The target is a bacterial DUF2007 domain-containing protein.

Target sequence: MKRIFTGPSLEAKRLCAELMEIGIRPVERSDHNSSVMGGFTASIPDQVMLFITEEQFEKAAPIINAFMQEQQG

Starting nanobody, numbered sequentially along the chain: QVQLQESGGGLVQPGGSLRLSCAASGSSSSIYYFGWYRQAPGKQREQVATILLSGTTNYADSVKGRFTISRDNAKNTVYLQMNSLKPEDTAVYYCNALYFDEDDDAQQSWGQGTQVTVSS

Folding the sequences together gives this model.
Amino acid sequence: MKRIFTGPSLEAKRLCAELMEIGIRPVERSDHNSSVMGGFTASIPDQVMLFITEEQFEKAAPIINAFMQEQQG
Amino acid sequence: QVQLQESGGGLVQPGGSLRLSCAASGSSSSIYYFGWYRQAPGKQREQVATILLSGTTNYADSVKGRFTISRDNAKNTVYLQMNSLKPEDTAVYYCNALYFDEDDDAQQSWGQGTQVTVSS
């Protein structure tokens, strides 16, 4: 499995929707539960990771690359 | 971290040809995706051509039949053969790559760009 995204859940949903249009469903992992279970501060980071297989990456690569360019501006 | 270095830009007359090269360094893993992009003054950067590790290519409509992207996986180098050049092809051409780093995370890199000028 290859990690293609780490960041806010809203952005993860956007990338996931684009990949699902070409028949790829990324595996999702979230780390926000560890922050909720510990001592609280004013805000909890919203962190979601998306993973795909290496076999899926060739088809996904144009979408991932365009998405990453939008994130950097 | 992968570093990209473009070369082969320059001044050429309309109808002429240039071959751009982009050499990738600093990675032991295969680069999955190479792309050539260009940006003319006052315009947004646009995709020109892309090539996947499999050799699958894609071209912007404005360059189809005139430009050819290729890659040499042994050298980690991508090329853009530009034929029948027109004044509207004048731009800074950028190399872009998508790869996995040592932690299996997707990363992208950009080159510094090479100027292509098509003028009489």

All structures and outcomes here are a model's predictions, and none is a laboratory measurement.

Given Ala106Ser, the variant is expected to fall short of the starting binder in binding the target. Ala106, in CDR3, pairs its backbone with target Arg3 and rests against Ile4 on the same strand. Serine keeps the pairing but trades the nonpolar contact for a hydrogen bond to the Ile4 backbone, perhaps too little to repay burying a hydroxyl.

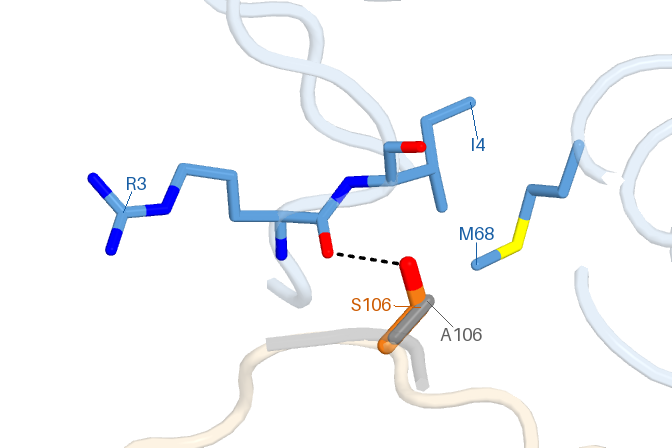
Ala106Ser near target Arg3, Ile4 and Met68, with the old side chain gray, the new one orange and target residues blue. Here and below, any dashes link polar atoms that lie close in one sampled model; only those that persist from model to model count as bonds in the text.

Introducing Tyr33Arg + Gln108Leu lowers predicted affinity. In the parent, Tyr33 of CDR1 covers the target's helical Ala61, Pro62 and Asn65 and hydrogen-bonds to the last, while Gln108 of CDR3 touches Met68 and bonds to its backbone. The variant cannot be placed reliably. A charge may suit the Ala61 and Pro62 patch poorly, but neither edit is isolated.

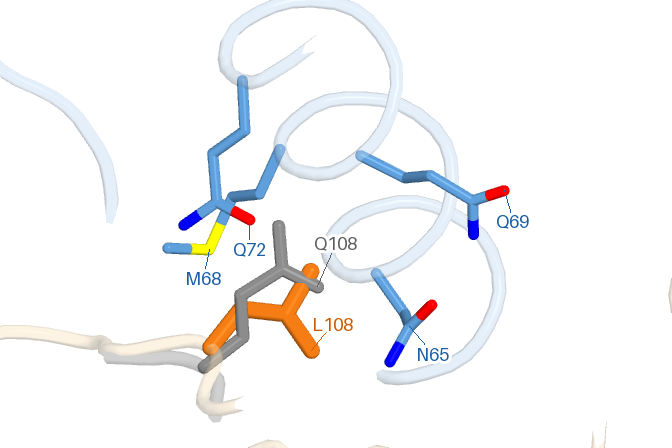
Gln108Leu near target Asn65, Met68, Gln69 and Gln72.

The Leu52Ile + Phe100Trp pair reduces modelled affinity. Leu52 of CDR2 lies against target Glu58, and Phe100 of CDR3 against Lys2 and Phe57. Earlier branching at 52 or a larger ring at 100 could disturb the fit, but the variant's position is too uncertain to tell.

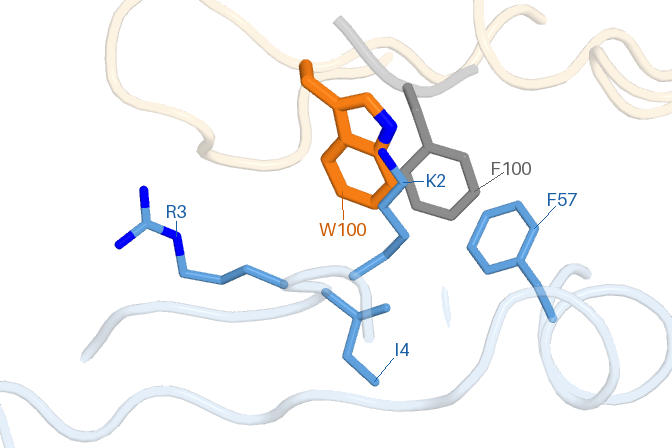
Phe100Trp near target Lys2, Arg3, Ile4 and Phe57.

A change is made to the binder: Asp105Tyr. The predicted outcome is an improvement. This CDR3 position gives up a salt bridge with target Arg3, but tyrosine lies along Arg3, Ile4 and Phe5 and hydrogen-bonds to the Thr6 backbone. Covering the strand may be worth more than an exposed charge pair, even though binder Tyr33 and Ala106 lose touch with target Pro62 and Ile4, respectively. This variant becomes the parent.

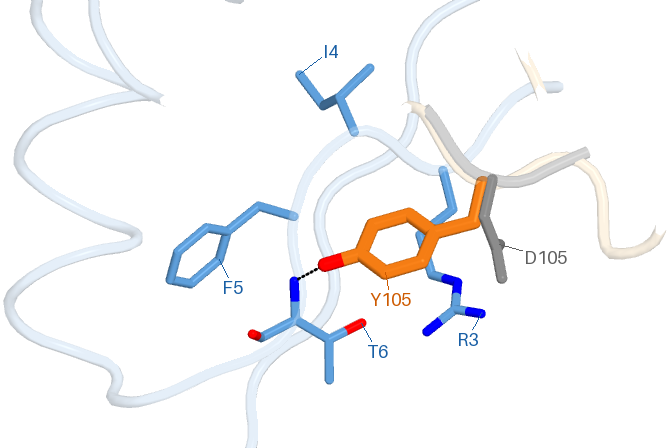
Asp105Tyr near target Arg3, Ile4, Phe5 and Thr6.

In this model, Tyr32Phe appears to leave the binder no better or worse at binding. The CDR1 ring stays against target Phe57 but loses its contact and hydrogen bond with Glu54, while binder Tyr33 regains target Pro62. The hydroxyl seems dispensable, and the parent is unchanged.

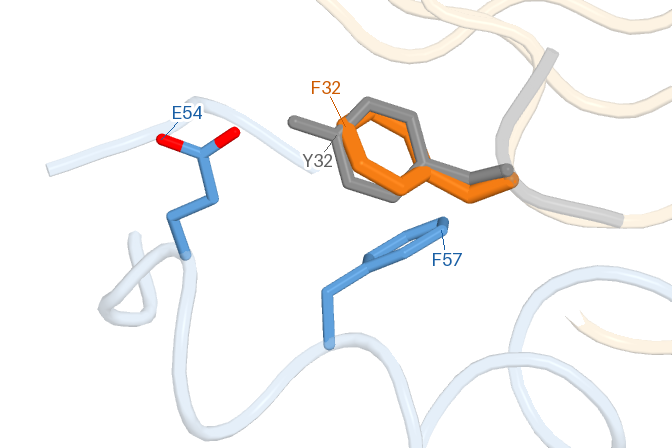
Tyr32Phe near target Glu54 and Phe57.

Given Asn96Tyr + Phe100Asp, the variant is expected to fall far short of the parent. Asn96 of CDR3 hydrogen-bonds to target Asn65, and Phe100 covers Lys2 and Phe57. No dependable arrangement emerges for the variant. Tyrosine may crowd a small polar site, and aspartate, though it could attract Lys2, offers Phe57 little nonpolar surface.

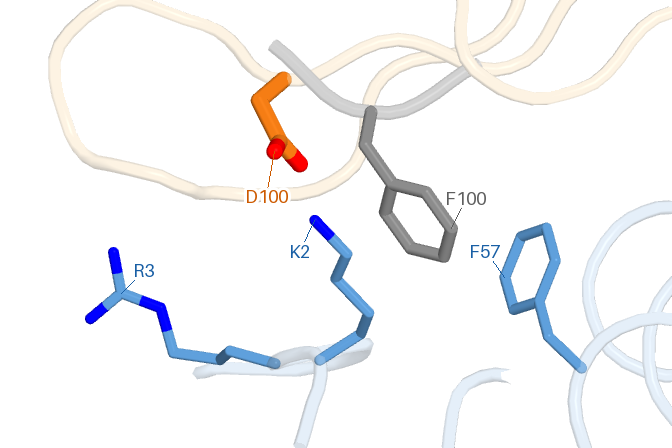
Phe100Asp near target Lys2, Arg3 and Phe57.

Introducing Leu53Ile + Asn96His lowers predicted affinity. Leu53 of CDR2 only grazes target Glu58, and isoleucine makes no lasting contact. His96 keeps the bond to target Asn65 and reaches Gln69, but binder Leu98 comes away from target Ala61. The larger ring may displace this neighbor, although either edit could be responsible.

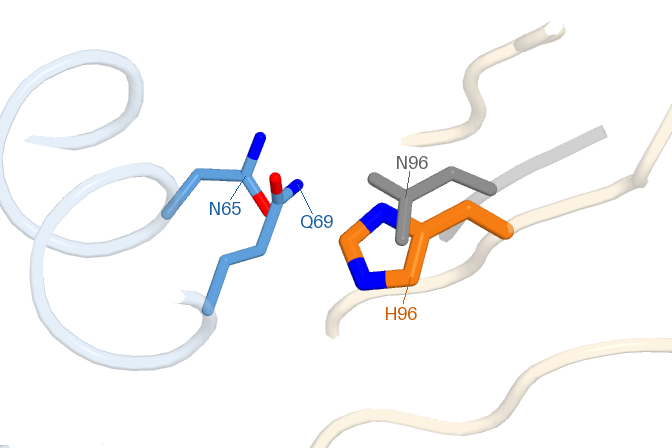
Asn96His near target Asn65 and Gln69.

The Leu52Gln substitution is predicted to be neutral for affinity. Glutamine leans against target Glu58 as leucine does, suggesting that this site tolerates some polarity. Binder Tyr33 gains target Pro62 but loses its bond to Asn65. The parent keeps Leu52.

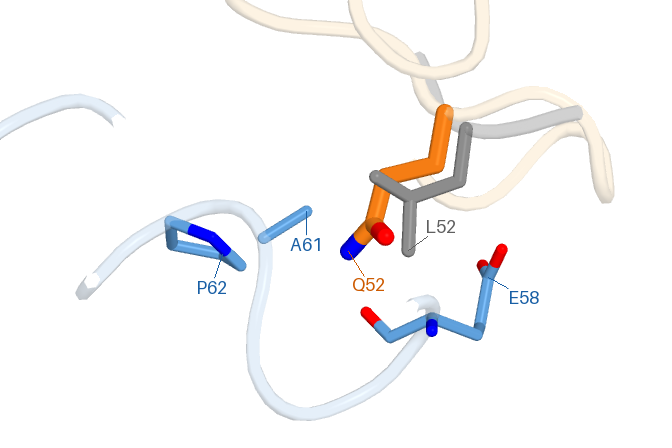
Leu52Gln near target Glu58, Ala61 and Pro62.

Two changes are made to the binder: Ser54Lys + Tyr105Met. The computed outcome for binding is a decline. In CDR2, lysine keeps the backbone bond to target Glu58 but replaces serine's side-chain bond with simple contact, forming no salt bridge. Met105 still covers target Arg3, Ile4 and Phe5 but lacks the bond to Thr6. Either lost hydrogen bond could contribute.

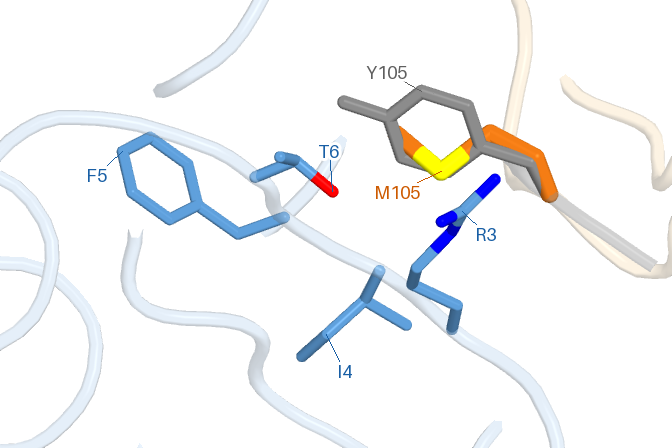
Tyr105Met near target Arg3, Ile4, Phe5 and Thr6.

In this model, Ser54Tyr + Leu98Tyr appears to leave the binder much worse at binding. The parent's Ser54 bonds to target Glu58, and Leu98 nestles among Phe57, Ala61, Ile64 and Met68. The variant has no trustworthy placement. Tyrosine may overfill that hydrophobic site, though the added bulk at 54 could also matter.

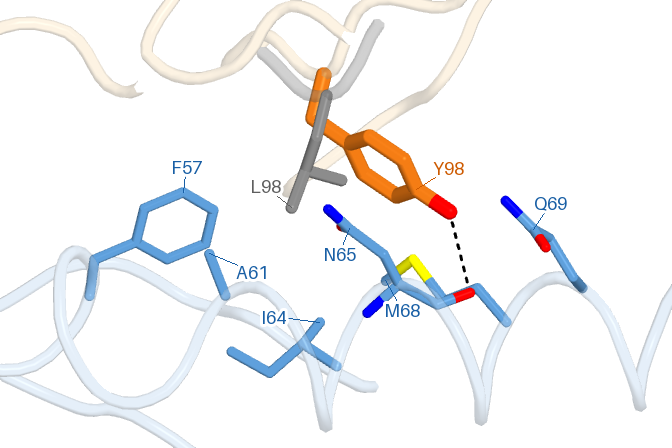
Leu98Tyr near target Phe57, Ala61, Ile64, Asn65, Met68 and Gln69.

Given Phe100Leu + Gln108Leu, the variant is expected to surpass the parent. Leu100 retains target Lys2 and Phe57, while Leu108 adds Gln69 to the existing Met68 contact. Binder Ala106 now meets target Ile4 and Phe57, and Tyr33 meets Pro62, although Tyr33 loses its Asn65 bond and Leu98 loses Met68. CDR3 may settle more snugly with the two leucines, but their shares cannot be separated. Both are carried forward.

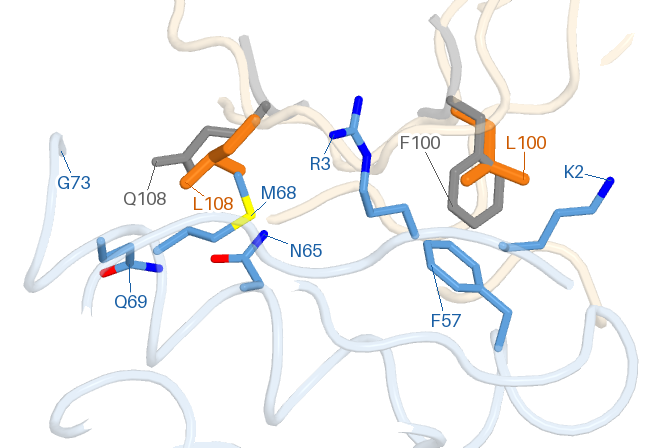
Phe100Leu + Gln108Leu near target Lys2, Arg3, Phe57, Asn65, Met68, Gln69 and Gly73.

Introducing Ala106Trp sharply lowers predicted affinity. Tryptophan touches target Ile4 and Phe57 as alanine does, and adds Met68. However, binder residues 104 and 106 lose their backbone-to-backbone pairing with target Arg3, though Trp106 still bonds to its backbone, and Tyr105 leaves Ile4. The bulky ring probably pries the loop from the strand.

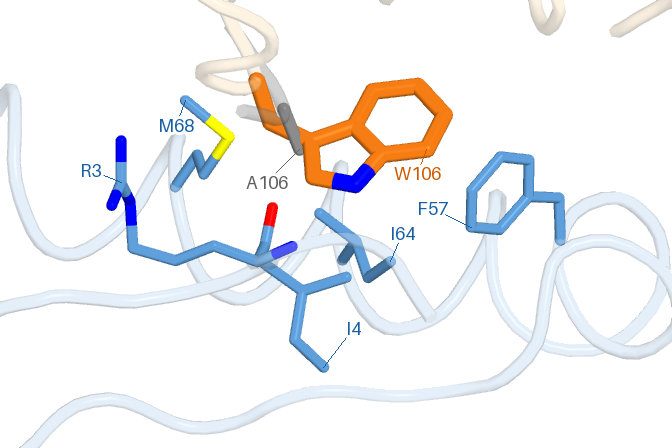
Ala106Trp near target Arg3, Ile4, Phe57, Ile64 and Met68.

The Leu98Ile + Tyr105Gly pair is neutral for modelled affinity. Ile98 keeps target Phe57, Ala61 and Ile64 and adds Asn65. Gly105 merely brushes target Arg3, and binder Asp104 loses its salt bridge with target Lys2. The contacts do not explain why such losses cost so little; isoleucine may compensate, or Tyr105 may matter less than its reach suggests. The parent stays.

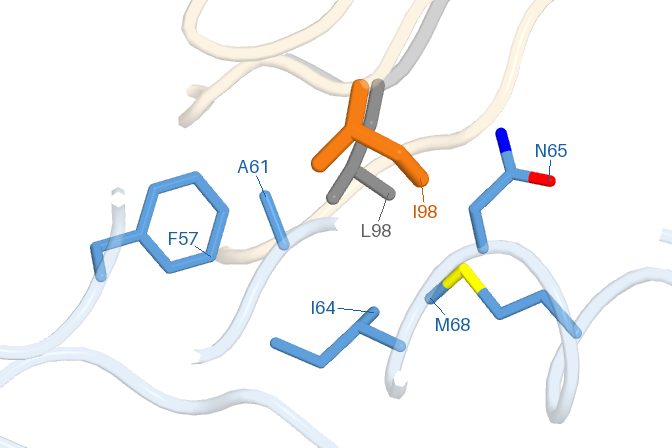
Leu98Ile near target Phe57, Ala61, Ile64, Asn65 and Met68.

The binder receives Leu52Phe + Tyr105His. The predicted outcome is a steep decline. Phe52 touches target Glu58 and Pro62, as leucine does in this parent. His105 touches and bonds to target Arg3 but abandons Ile4, Phe5 and Thr6. Since the glycine variant loses these too without a net penalty, lost coverage is an incomplete explanation, and either new ring may fit poorly.

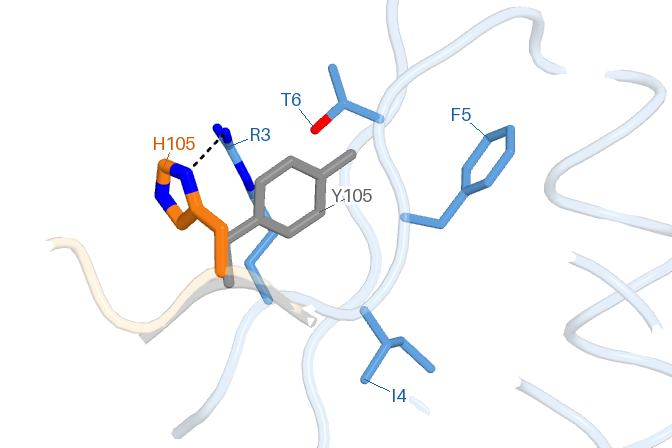
Tyr105His near target Arg3, Ile4, Phe5 and Thr6.

In this model, Tyr32Phe + Tyr33Ile appears to leave the binder better at binding. Phe32 keeps target Phe57 and exchanges a hydrogen bond to Glu54 for close contact. Ile33 covers target Ala61, Pro62 and Asn65, as tyrosine does. Tyr32Phe alone is neutral in an earlier parent, which hints that compact isoleucine suits this helix face, though it is never tried alone. This variant becomes the parent.

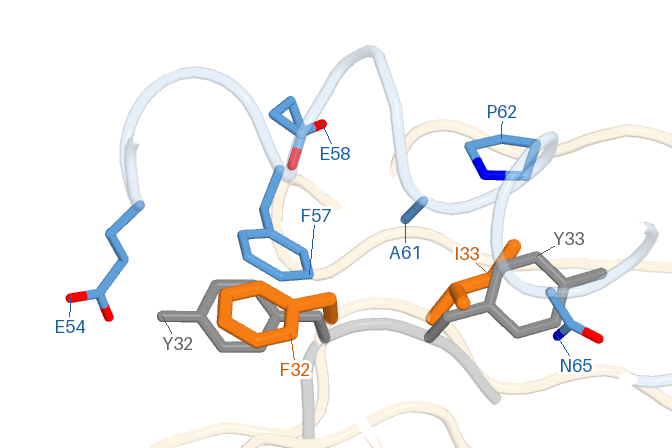
Tyr32Phe + Tyr33Ile near target Glu54, Phe57, Glu58, Ala61, Pro62 and Asn65.

Given Leu100Phe + Leu108Ile, the variant is expected to bind far more weakly than the parent. Phe100 keeps target Lys2 and Phe57. Ile108 keeps Met68 and Gln69, and touches Gln72 in place of a backbone hydrogen bond. Binder Ile33 and Leu52 both lose target Pro62, and Phe32 shifts from Glu54 toward Ala61. The altered shapes may tilt the whole binder, but the contacts hardly account for so large a drop.

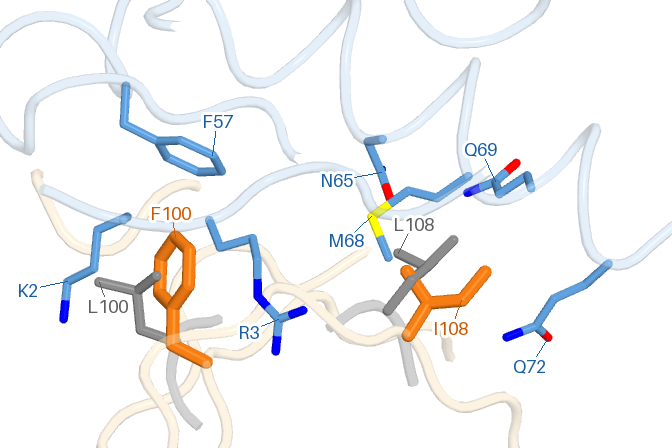
Leu100Phe + Leu108Ile near target Lys2, Arg3, Phe57, Asn65, Met68, Gln69 and Gln72.

The best design carries Tyr32Phe + Tyr33Ile + Phe100Leu + Asp105Tyr + Gln108Leu. It has a confidently modelled interface and is predicted to bind far better than the start.

Final sequence: QVQLQESGGGLVQPGGSLRLSCAASGSSSSIFIFGWYRQAPGKQREQVATILLSGTTNYADSVKGRFTISRDNAKNTVYLQMNSLKPEDTAVYYCNALYLDEDDYAQLSWGQGTQVTVSS

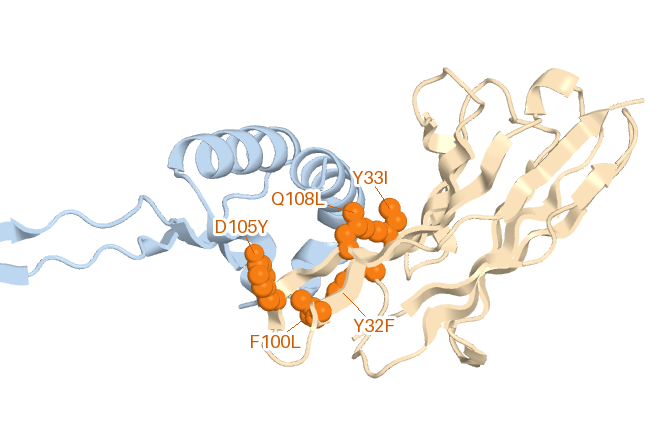
The final complex, with the target pale blue, the binder pale orange and side chains that differ from the start as orange spheres.

The predictions favor a binder that pairs CDR3 with the target's first strand and covers the neighboring helical surface with moderately sized nonpolar side chains. On the strand, that means Asp104 against target Lys2, a small, nonpolar Ala106 pairing with Arg3, and tyrosine rather than aspartate at 105. On the helices, it means an aromatic ring at 32 and leucine at 100 beside target Phe57, isoleucine at 33 over Ala61 and Pro62, leucine or perhaps isoleucine at 98 by Ile64, and leucine at 108 by Met68. The small polar binder residues Ser54 and Asn96 supply hydrogen bonds to target Glu58 and Asn65, while position 52 accepts leucine or glutamine.

The clearest things to avoid are a hydroxyl or a bulky ring at binder position 106. Combinations with larger rings at 52, 54, 96, 98 or 100, a new charge at 33, 54 or 100, or isoleucine at 108 also fare poorly in the predictions, though none of those edits is assessed alone.